Mutating a nanobody against a DUF86 domain-containing protein

The target was a DUF86 domain-containing protein from an unclassified Agreia, possibly a single domain of it: MTDEQRARFRAIDPDDARPAQLKVSVTAELVMHMQELVVDSAAIVEAGADVFLSDGGRLARHAADAIIIKFHELADRMPMEVQERHPDISWTDLRGMRNRLGHNYRQTDYRIVWTTLTKDLPAIAASVRGES

The starting binder was a nanobody, numbered sequentially along the chain rather than by an antibody scheme: DVQLVESGGGLVQPGGSLRLSCAYSGSTHSILLIDWYRQAPGKERELVAGIIVFSHVGADSTNYADSVKGRFTISRDSAKNTVYLQMNSLKPEDTAVYYCNAGVDRGGGNYHYWGQGTQVTVSS

This is the structural model for those sequences.
Amino acid sequence: MTDEQRARFRAIDPDDARPAQLKVSVTAELVMHMQELVVDSAAIVEAGADVFLSDGGRLARHAADAIIIKFHELADRMPMEVQERHPDISWTDLRGMRNRLGHNYRQTDYRIVWTTLTKDLPAIAASVRGES
Amino acid sequence: DVQLVESGGGLVQPGGSLRLSCAYSGSTHSILLIDWYRQAPGKERELVAGIIVFSHVGADSTNYADSVKGRFTISRDSAKNTVYLQMNSLKPEDTAVYYCNAGVDRGGGNYHYWGQGTQVTVSS
């Protein structure tokens, strides 16, 4: 580990007395993580719906489930005032999707997961980007 | 529990059009998607068209079997709790009993509910 790598790992020192200046707001942290999940999905989306829905797409479907579950957990933590600024997002449906994927993988119609991954997640992440 | 009632089937000449309706009722807030399937005598039931009504942001997503793309259109009127299948340029091979199916989320499980079916006959 180089000195630069070590210094990077110590960028936030709890003794610095600058926690407010270095602290990303809860909302900004949630939004940044949502953006990262959309980026993580890029290889799945690029391979296309036919591959995703085929027998050969099983691992991609597992990865998509994990991405969507994590994304919905972030959305569930979004402050109410943020949710109110984005009434075109169904925050209730986001909460429901997390529970569905966590318990009933074999019963899931993956056309719904594909639509969530390719349409909903990017649209939601783009909509809330200004909140960070 | 979700109930589905199909209507609009009938006898039509090749090249003609029909519009099927699927009226849904009951626990409709839990519906994730509505599909049209068809089954010709002696054949397996096949997916024709689907509409995903569950979305976190706005509009419904649709999908079609290759054999009907460009000829059939699925749509939904949420105020009437009804999904439609507009069938144009009908062919004898479209002759089948058409069923609607709702995929429903109940308590974290996925359930499927079927209507009784409506007969479509395209006479050559």

All structures and changes in binding described here came from computation, not measurement.

The first candidate carried I52V and F54Y in the binder's CDR2, and its predicted affinity was lower than that of the starting design, which remained the reference. I52 had rested against target R111 and I112, and F54 against target D93 and M97. The mutations removed a methyl group from one and added a hydroxyl to the other, but the candidate could not be placed reliably on the target, so its contacts offered no explanation.

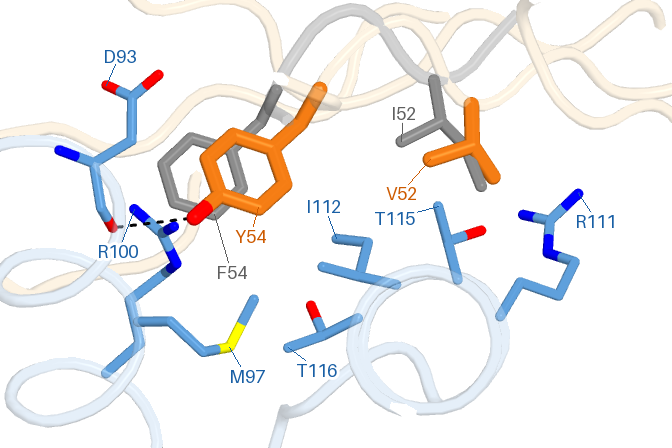
I52V and F54Y near target D93, M97, R111 and I112, with old side chains gray, new ones orange and target residues blue. These views use one predicted model apiece and draw its polar contacts as dashes; the text counts only contacts that most of the models share.

G108A and G109I, both in CDR3, were predicted to weaken binding. The backbone of G108 had hydrogen-bonded to target N104, while G109 only grazed target N104 and Q107. No dependable binding mode emerged. Glycine allows backbone angles that other residues resist, so the loop may have needed that freedom.

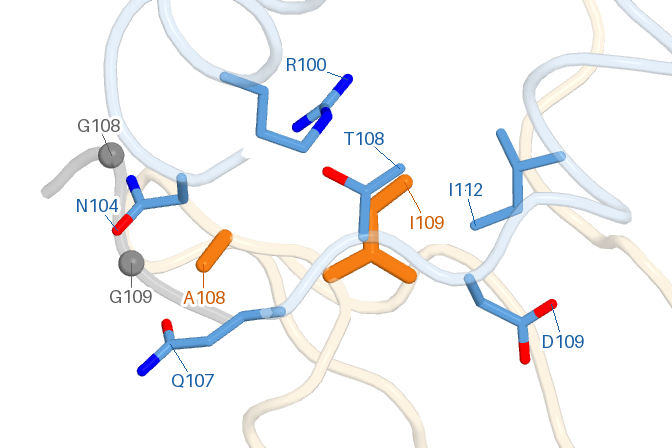
G108A and G109I laid onto the reference pose, near target N104 and Q107.

Combining F54M in CDR2 with G108S and N110S in CDR3 made predicted binding much weaker. This replaced the ring beside target D93 and M97, the glycine bonded to target N104, and an asparagine that had hydrogen-bonded to target Q107. The modelled complex was too uncertain to show which change mattered.

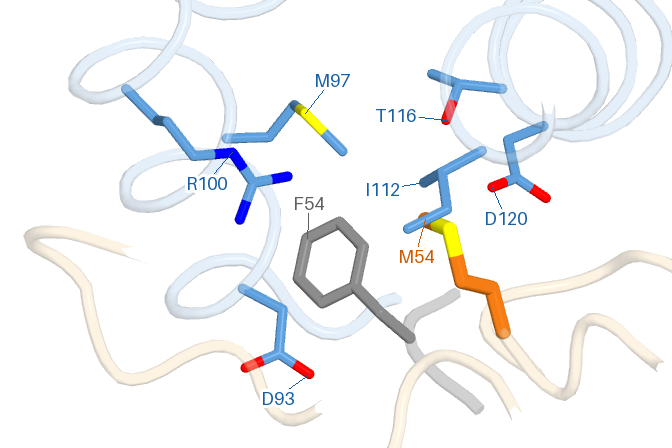
F54M with target D93, M97, R100 and I112.

The next candidate, H56L in CDR2 with N110E in CDR3, came out far ahead in the prediction and became the reference. L56 gave up the histidine's hydrogen bonds to target H72 and D120, but kept the backbone bonds to target S90 and D120 and still sat against D93, L94, D120 and I124. Leucine plausibly suited the nonpolar target residues L94 and I124. E110 shifted from target Q107 to D109, bonding to its backbone despite their like charges, and binder F54 gained contact with target I112. Neither mutation was tested alone, so the credit belonged to the pair.

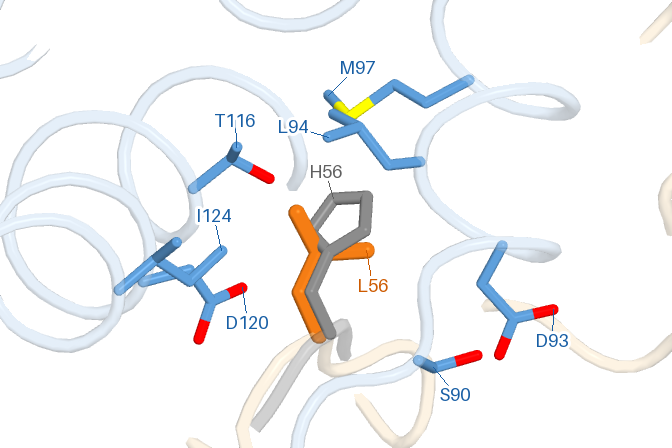
H56L among target S90, D93, L94, D120 and I124.

With L32V and D35P in CDR1 and G109V in CDR3, predicted affinity was much lower. L32 had lain against target R100 and I112, D35 had formed a salt bridge with target R111, and G109 had made little contact. Proline cannot form that bridge and can disrupt a beta strand, a possible cause, although there was no trustworthy pose to confirm it.

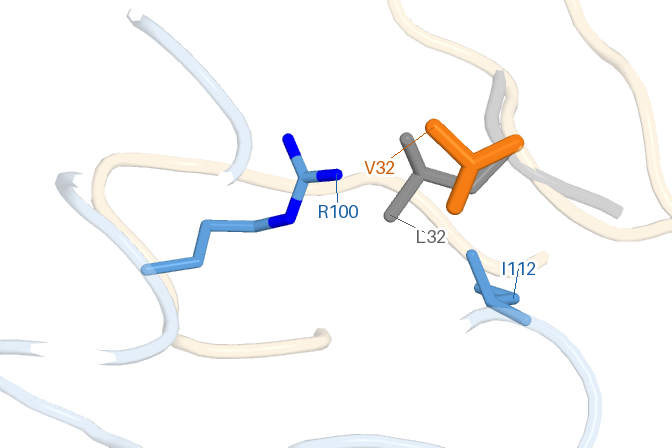
L32V laid onto the reference pose, beside target R100 and I112.

F54H and V57F, both in CDR2, were predicted to weaken binding greatly. Where F54 had touched target D93, M97 and I112, the smaller, more polar histidine held no lasting contact. F57 kept valine's contact with target A123 but left I124 for D88 and I89. Binder S55 and A59 also lost their hydrogen bonds to target K119, suggesting that the loop had shifted.

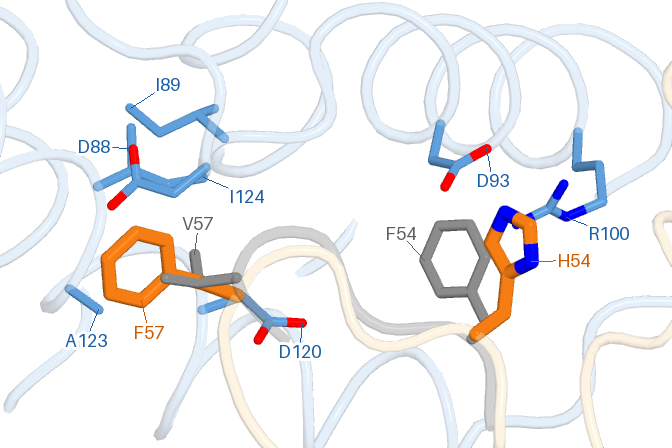
F54H and V57F with target D88, I89, D93, A123 and I124.

The CDR3 pair D105E and E110I fell far behind in the prediction. The longer E105 preserved the salt bridge to target R100, although binder L32 lost contact with that arginine and F54 gained it. I110 still leaned on target D109, but its side chain could not hydrogen-bond to the backbone there. Either that missing bond or the rearrangement around the arginine may have been costly.

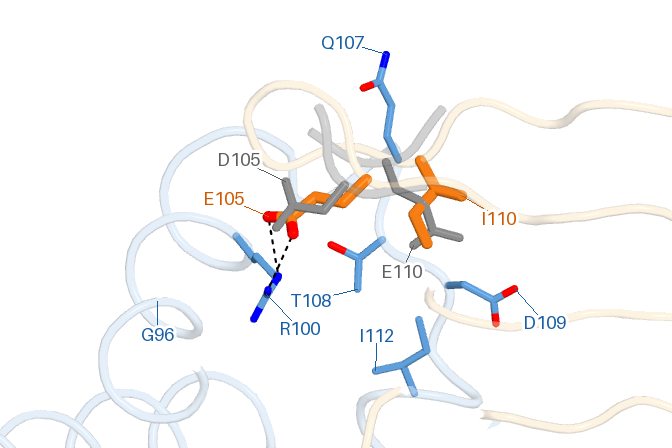
D105E and E110I near target R100, Q107, T108 and D109.

Predicted binding was weaker with D35E in CDR1 and S55R in CDR2. E35 kept the bridge to target R111 without the nearby like charge of target D109, and R55 traded serine's hydrogen bonds to target K119 and D120 for a salt bridge to D120 and contact with T115. However, binder L33 parted from target D109 and binder I52 from target R111. Those packing losses may have outweighed the better charge pairing.

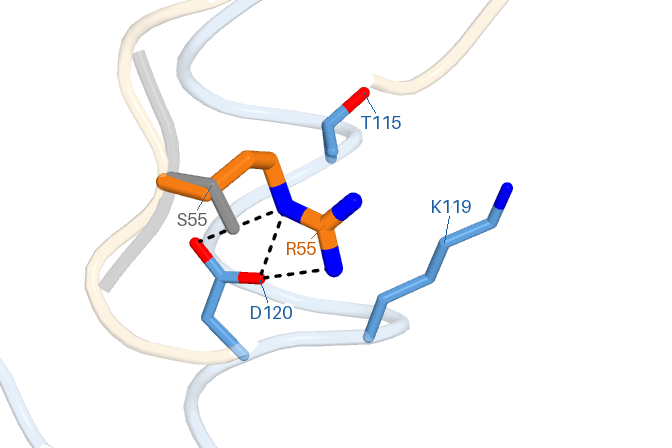
S55R beside target T115, K119 and D120.

G103K, Y111V and H112N, all in CDR3, gave higher predicted affinity, and this candidate became the reference. G103 had made no consistent contact, whereas K103 reached target D109. Neither of the other two positions engaged the target steadily, before or after. Binder E110 gained contact with target T108 and no longer held its charge near D109, while binder S61 gained a hydrogen bond to target K119. A positive lysine plausibly suited this acidic neighborhood, but no salt bridge appeared and its contribution was not isolated.

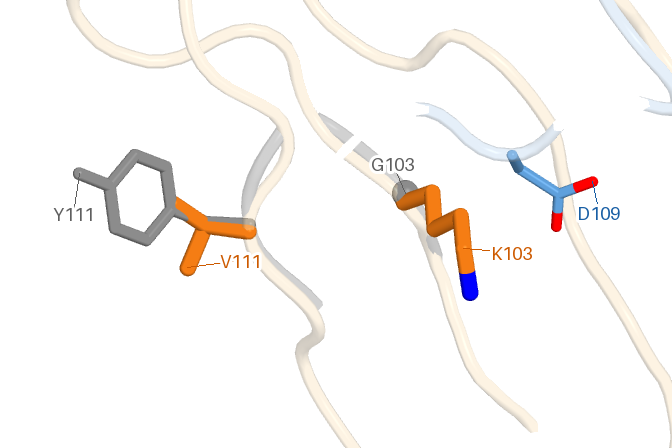
G103K and Y111V with target D109.

I52V and L56I in CDR2 left predicted affinity about the same, and were not kept. V52 touched target I112 and T115 as well as R111, and I56 retained leucine's packing and backbone bonds. Binder V57 gained a backbone bond to target D120, while binder A59 and S61 lost their bonds to target K119. Both sites appeared to tolerate a similar aliphatic residue, unless opposing effects cancelled.

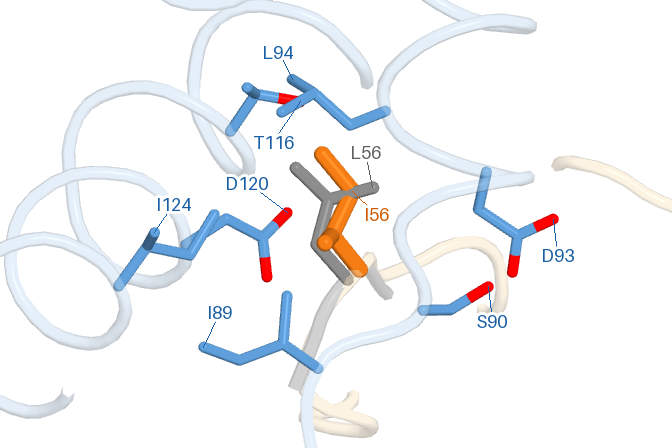
L56I among target S90, D93, L94, D120 and I124.

A candidate with G50D and F54M in CDR2 came out behind in the prediction. D50 made a salt bridge with target R111, which glycine had only brushed. M54, however, kept only target D93, losing M97 and I112, and binder S55 lost its bond to target D120. A flexible methionine may have covered this surface less well than a flat ring, at a cost the new bridge did not repay.

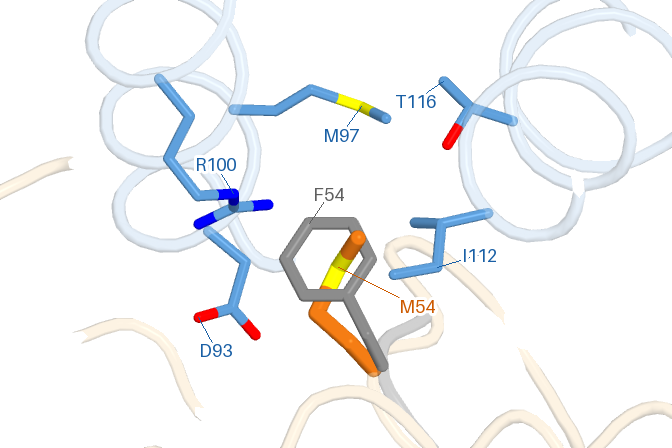
F54M near target D93, M97 and I112.

Predicted affinity was lower for the neighboring CDR2 mutations F54Q and S55L. Q54 stayed against target D93 and hydrogen-bonded to target R100, but let go of M97 and I112. L55 could not replace serine's bonds to target K119 and D120, and binder L56 lost its backbone bond to D120. The pair seemed to put polarity where packing was useful and remove it where hydrogen bonds were.

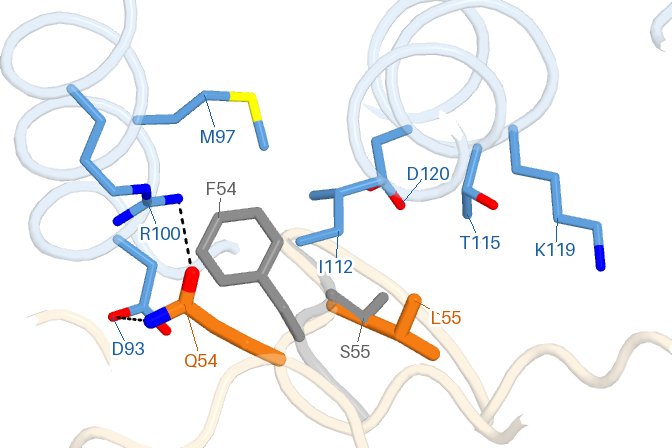
F54Q and S55L with target D93, M97, R100, K119 and D120.

I52V and V57I in CDR2, together with G109E in CDR3, came out roughly level in the prediction, so the reference stood. V52 again added target I112 and T115, I57 extended valine's contacts to target D88 and I89, and E109 formed a salt bridge with target R106. These gains may have been offset by the loss of backbone bonds from binder A59 to target K119 and from binder G108 to target N104.

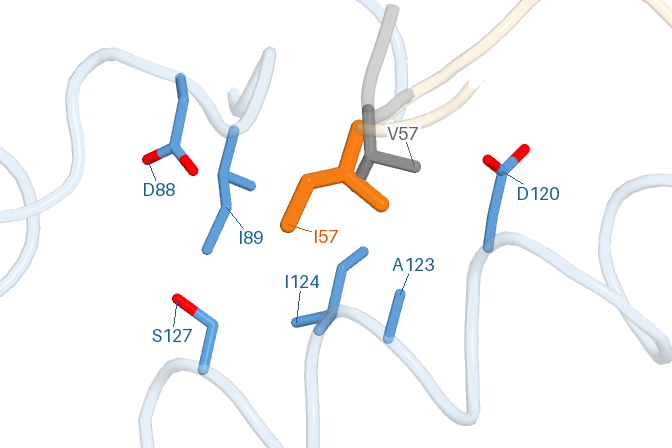
V57I beside target D88, I89, D120, A123 and I124.

S55N and the reversion L56H in CDR2, plus D105A in CDR3, were predicted to weaken binding sharply. N55 lost serine's hydrogen bonds and scarcely reached target D120. H56 kept leucine's contacts and added a bond to that aspartate. A105 still touched target R100 but had no charge for the salt bridge. The lost polar interactions were likely contributors, though the histidine's effect could not be separated from theirs.

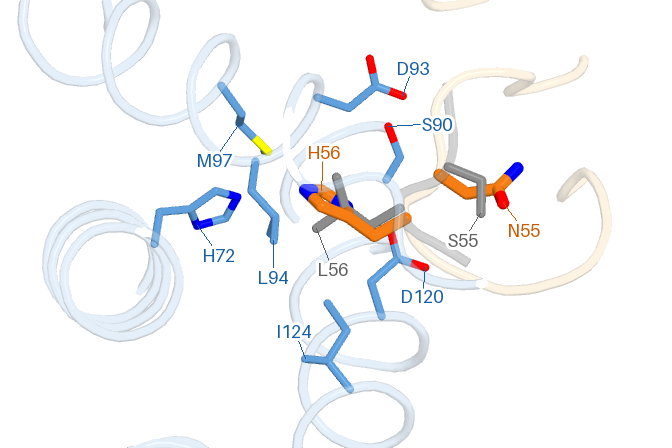
S55N and L56H near target H72, S90, L94, D120 and I124.

For G50P and I52L in CDR2 with G108V in CDR3, predicted binding was far weaker. G50 and I52 had lain near target R111, and G108 had bonded through its backbone to target N104. No reliable complex was obtained. Replacing two glycines with more constrained residues may have distorted the binder.

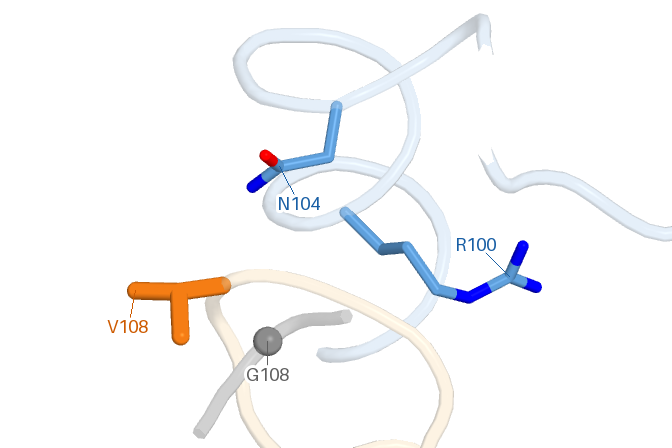
G108V with target R100 and N104.

S55I in CDR2 and E110Q in CDR3 resulted in much lower predicted affinity. Lacking a hydroxyl, I55 lost the bonds to target K119 and D120 and only skimmed the surface. Q110 kept the bond to the backbone of target D109 but lost its hold on target Q107. Binder L32 also left target R100, and binder S61 lost its bond to target K119, so the cost may have been spread across the interface.

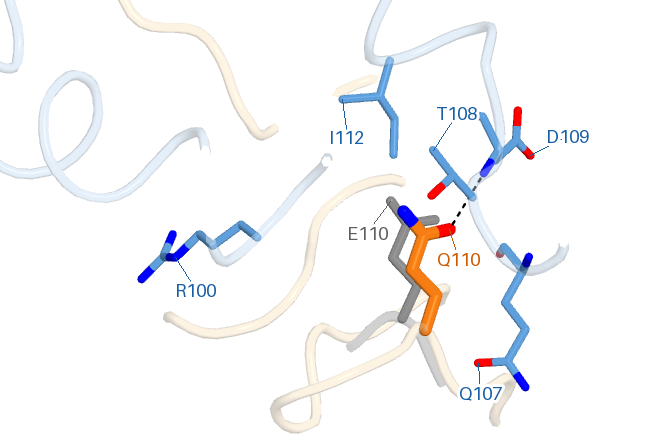
E110Q beside target Q107, T108 and D109.

S30G in CDR1, combined with I52V and F54Y in CDR2, came out far behind in the prediction. Position 30 made no stable contact in either form. V52 added target I112 and T115, while Y54 kept the ring's packing and hydrogen-bonded to the backbone of target D93 and M97. These contacts did not explain the drop, though binder A59 and S61 lost their bonds to target K119 and binder D105 its packing against target R100. Since I52V had appeared in two neutral candidates, tyrosine or the new glycine was the likelier cause.

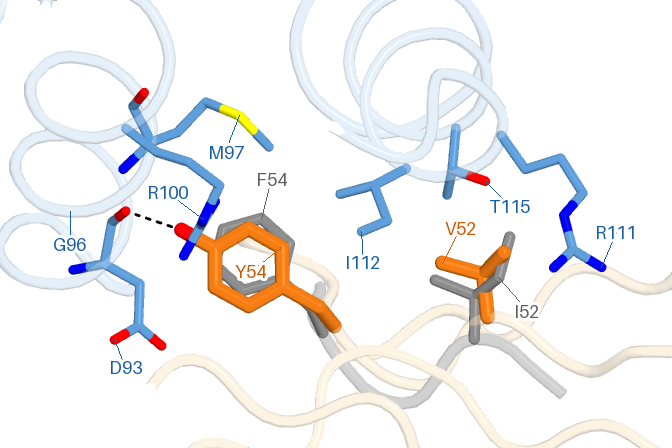
I52V and F54Y near target D93, M97, R111, I112 and T115.

The best design overall carried H56L, G103K, N110E, Y111V and H112N. Its interface was modelled with confidence, and its predicted binding was far stronger than that of the starting design.

Its sequence was: DVQLVESGGGLVQPGGSLRLSCAYSGSTHSILLIDWYRQAPGKERELVAGIIVFSLVGADSTNYADSVKGRFTISRDSAKNTVYLQMNSLKPEDTAVYYCNAKVDRGGGEVNYWGQGTQVTVSS

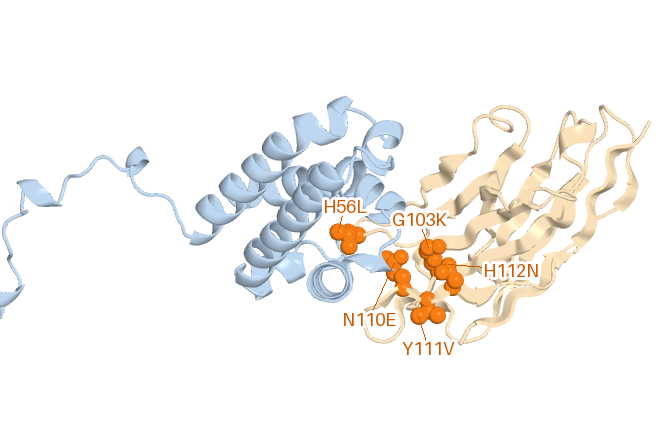
The whole final complex, with the target pale blue, the binder pale orange and side chains that differ from the start as orange spheres.

Against this target, the predictions favored a CDR2 that mixed nonpolar packing with small hydrogen-bonding groups. That meant phenylalanine at binder position 54 against target M97 and I112, leucine or isoleucine at 56 against target L94 and I124, and isoleucine or valine at 52 and 57. Serine at 55 bonded to target K119 and D120. Every candidate that replaced F54 or S55 fell behind, although always with other mutations present.

Elsewhere, the favored design matched the target's charges, with binder D35 at target R111, binder D105 at target R100 and binder K103 beside target D109. Binder E110 hydrogen-bonded to the target's Q107 to D109 loop, and binder L32 and L33 covered target I112. The predictions argued against combinations that replaced binder G108, put proline at 35 or 50, made 54 more polar or enlarged 55. They also gave no advantage to candidates that gained a salt bridge while giving up existing packing or backbone hydrogen bonds.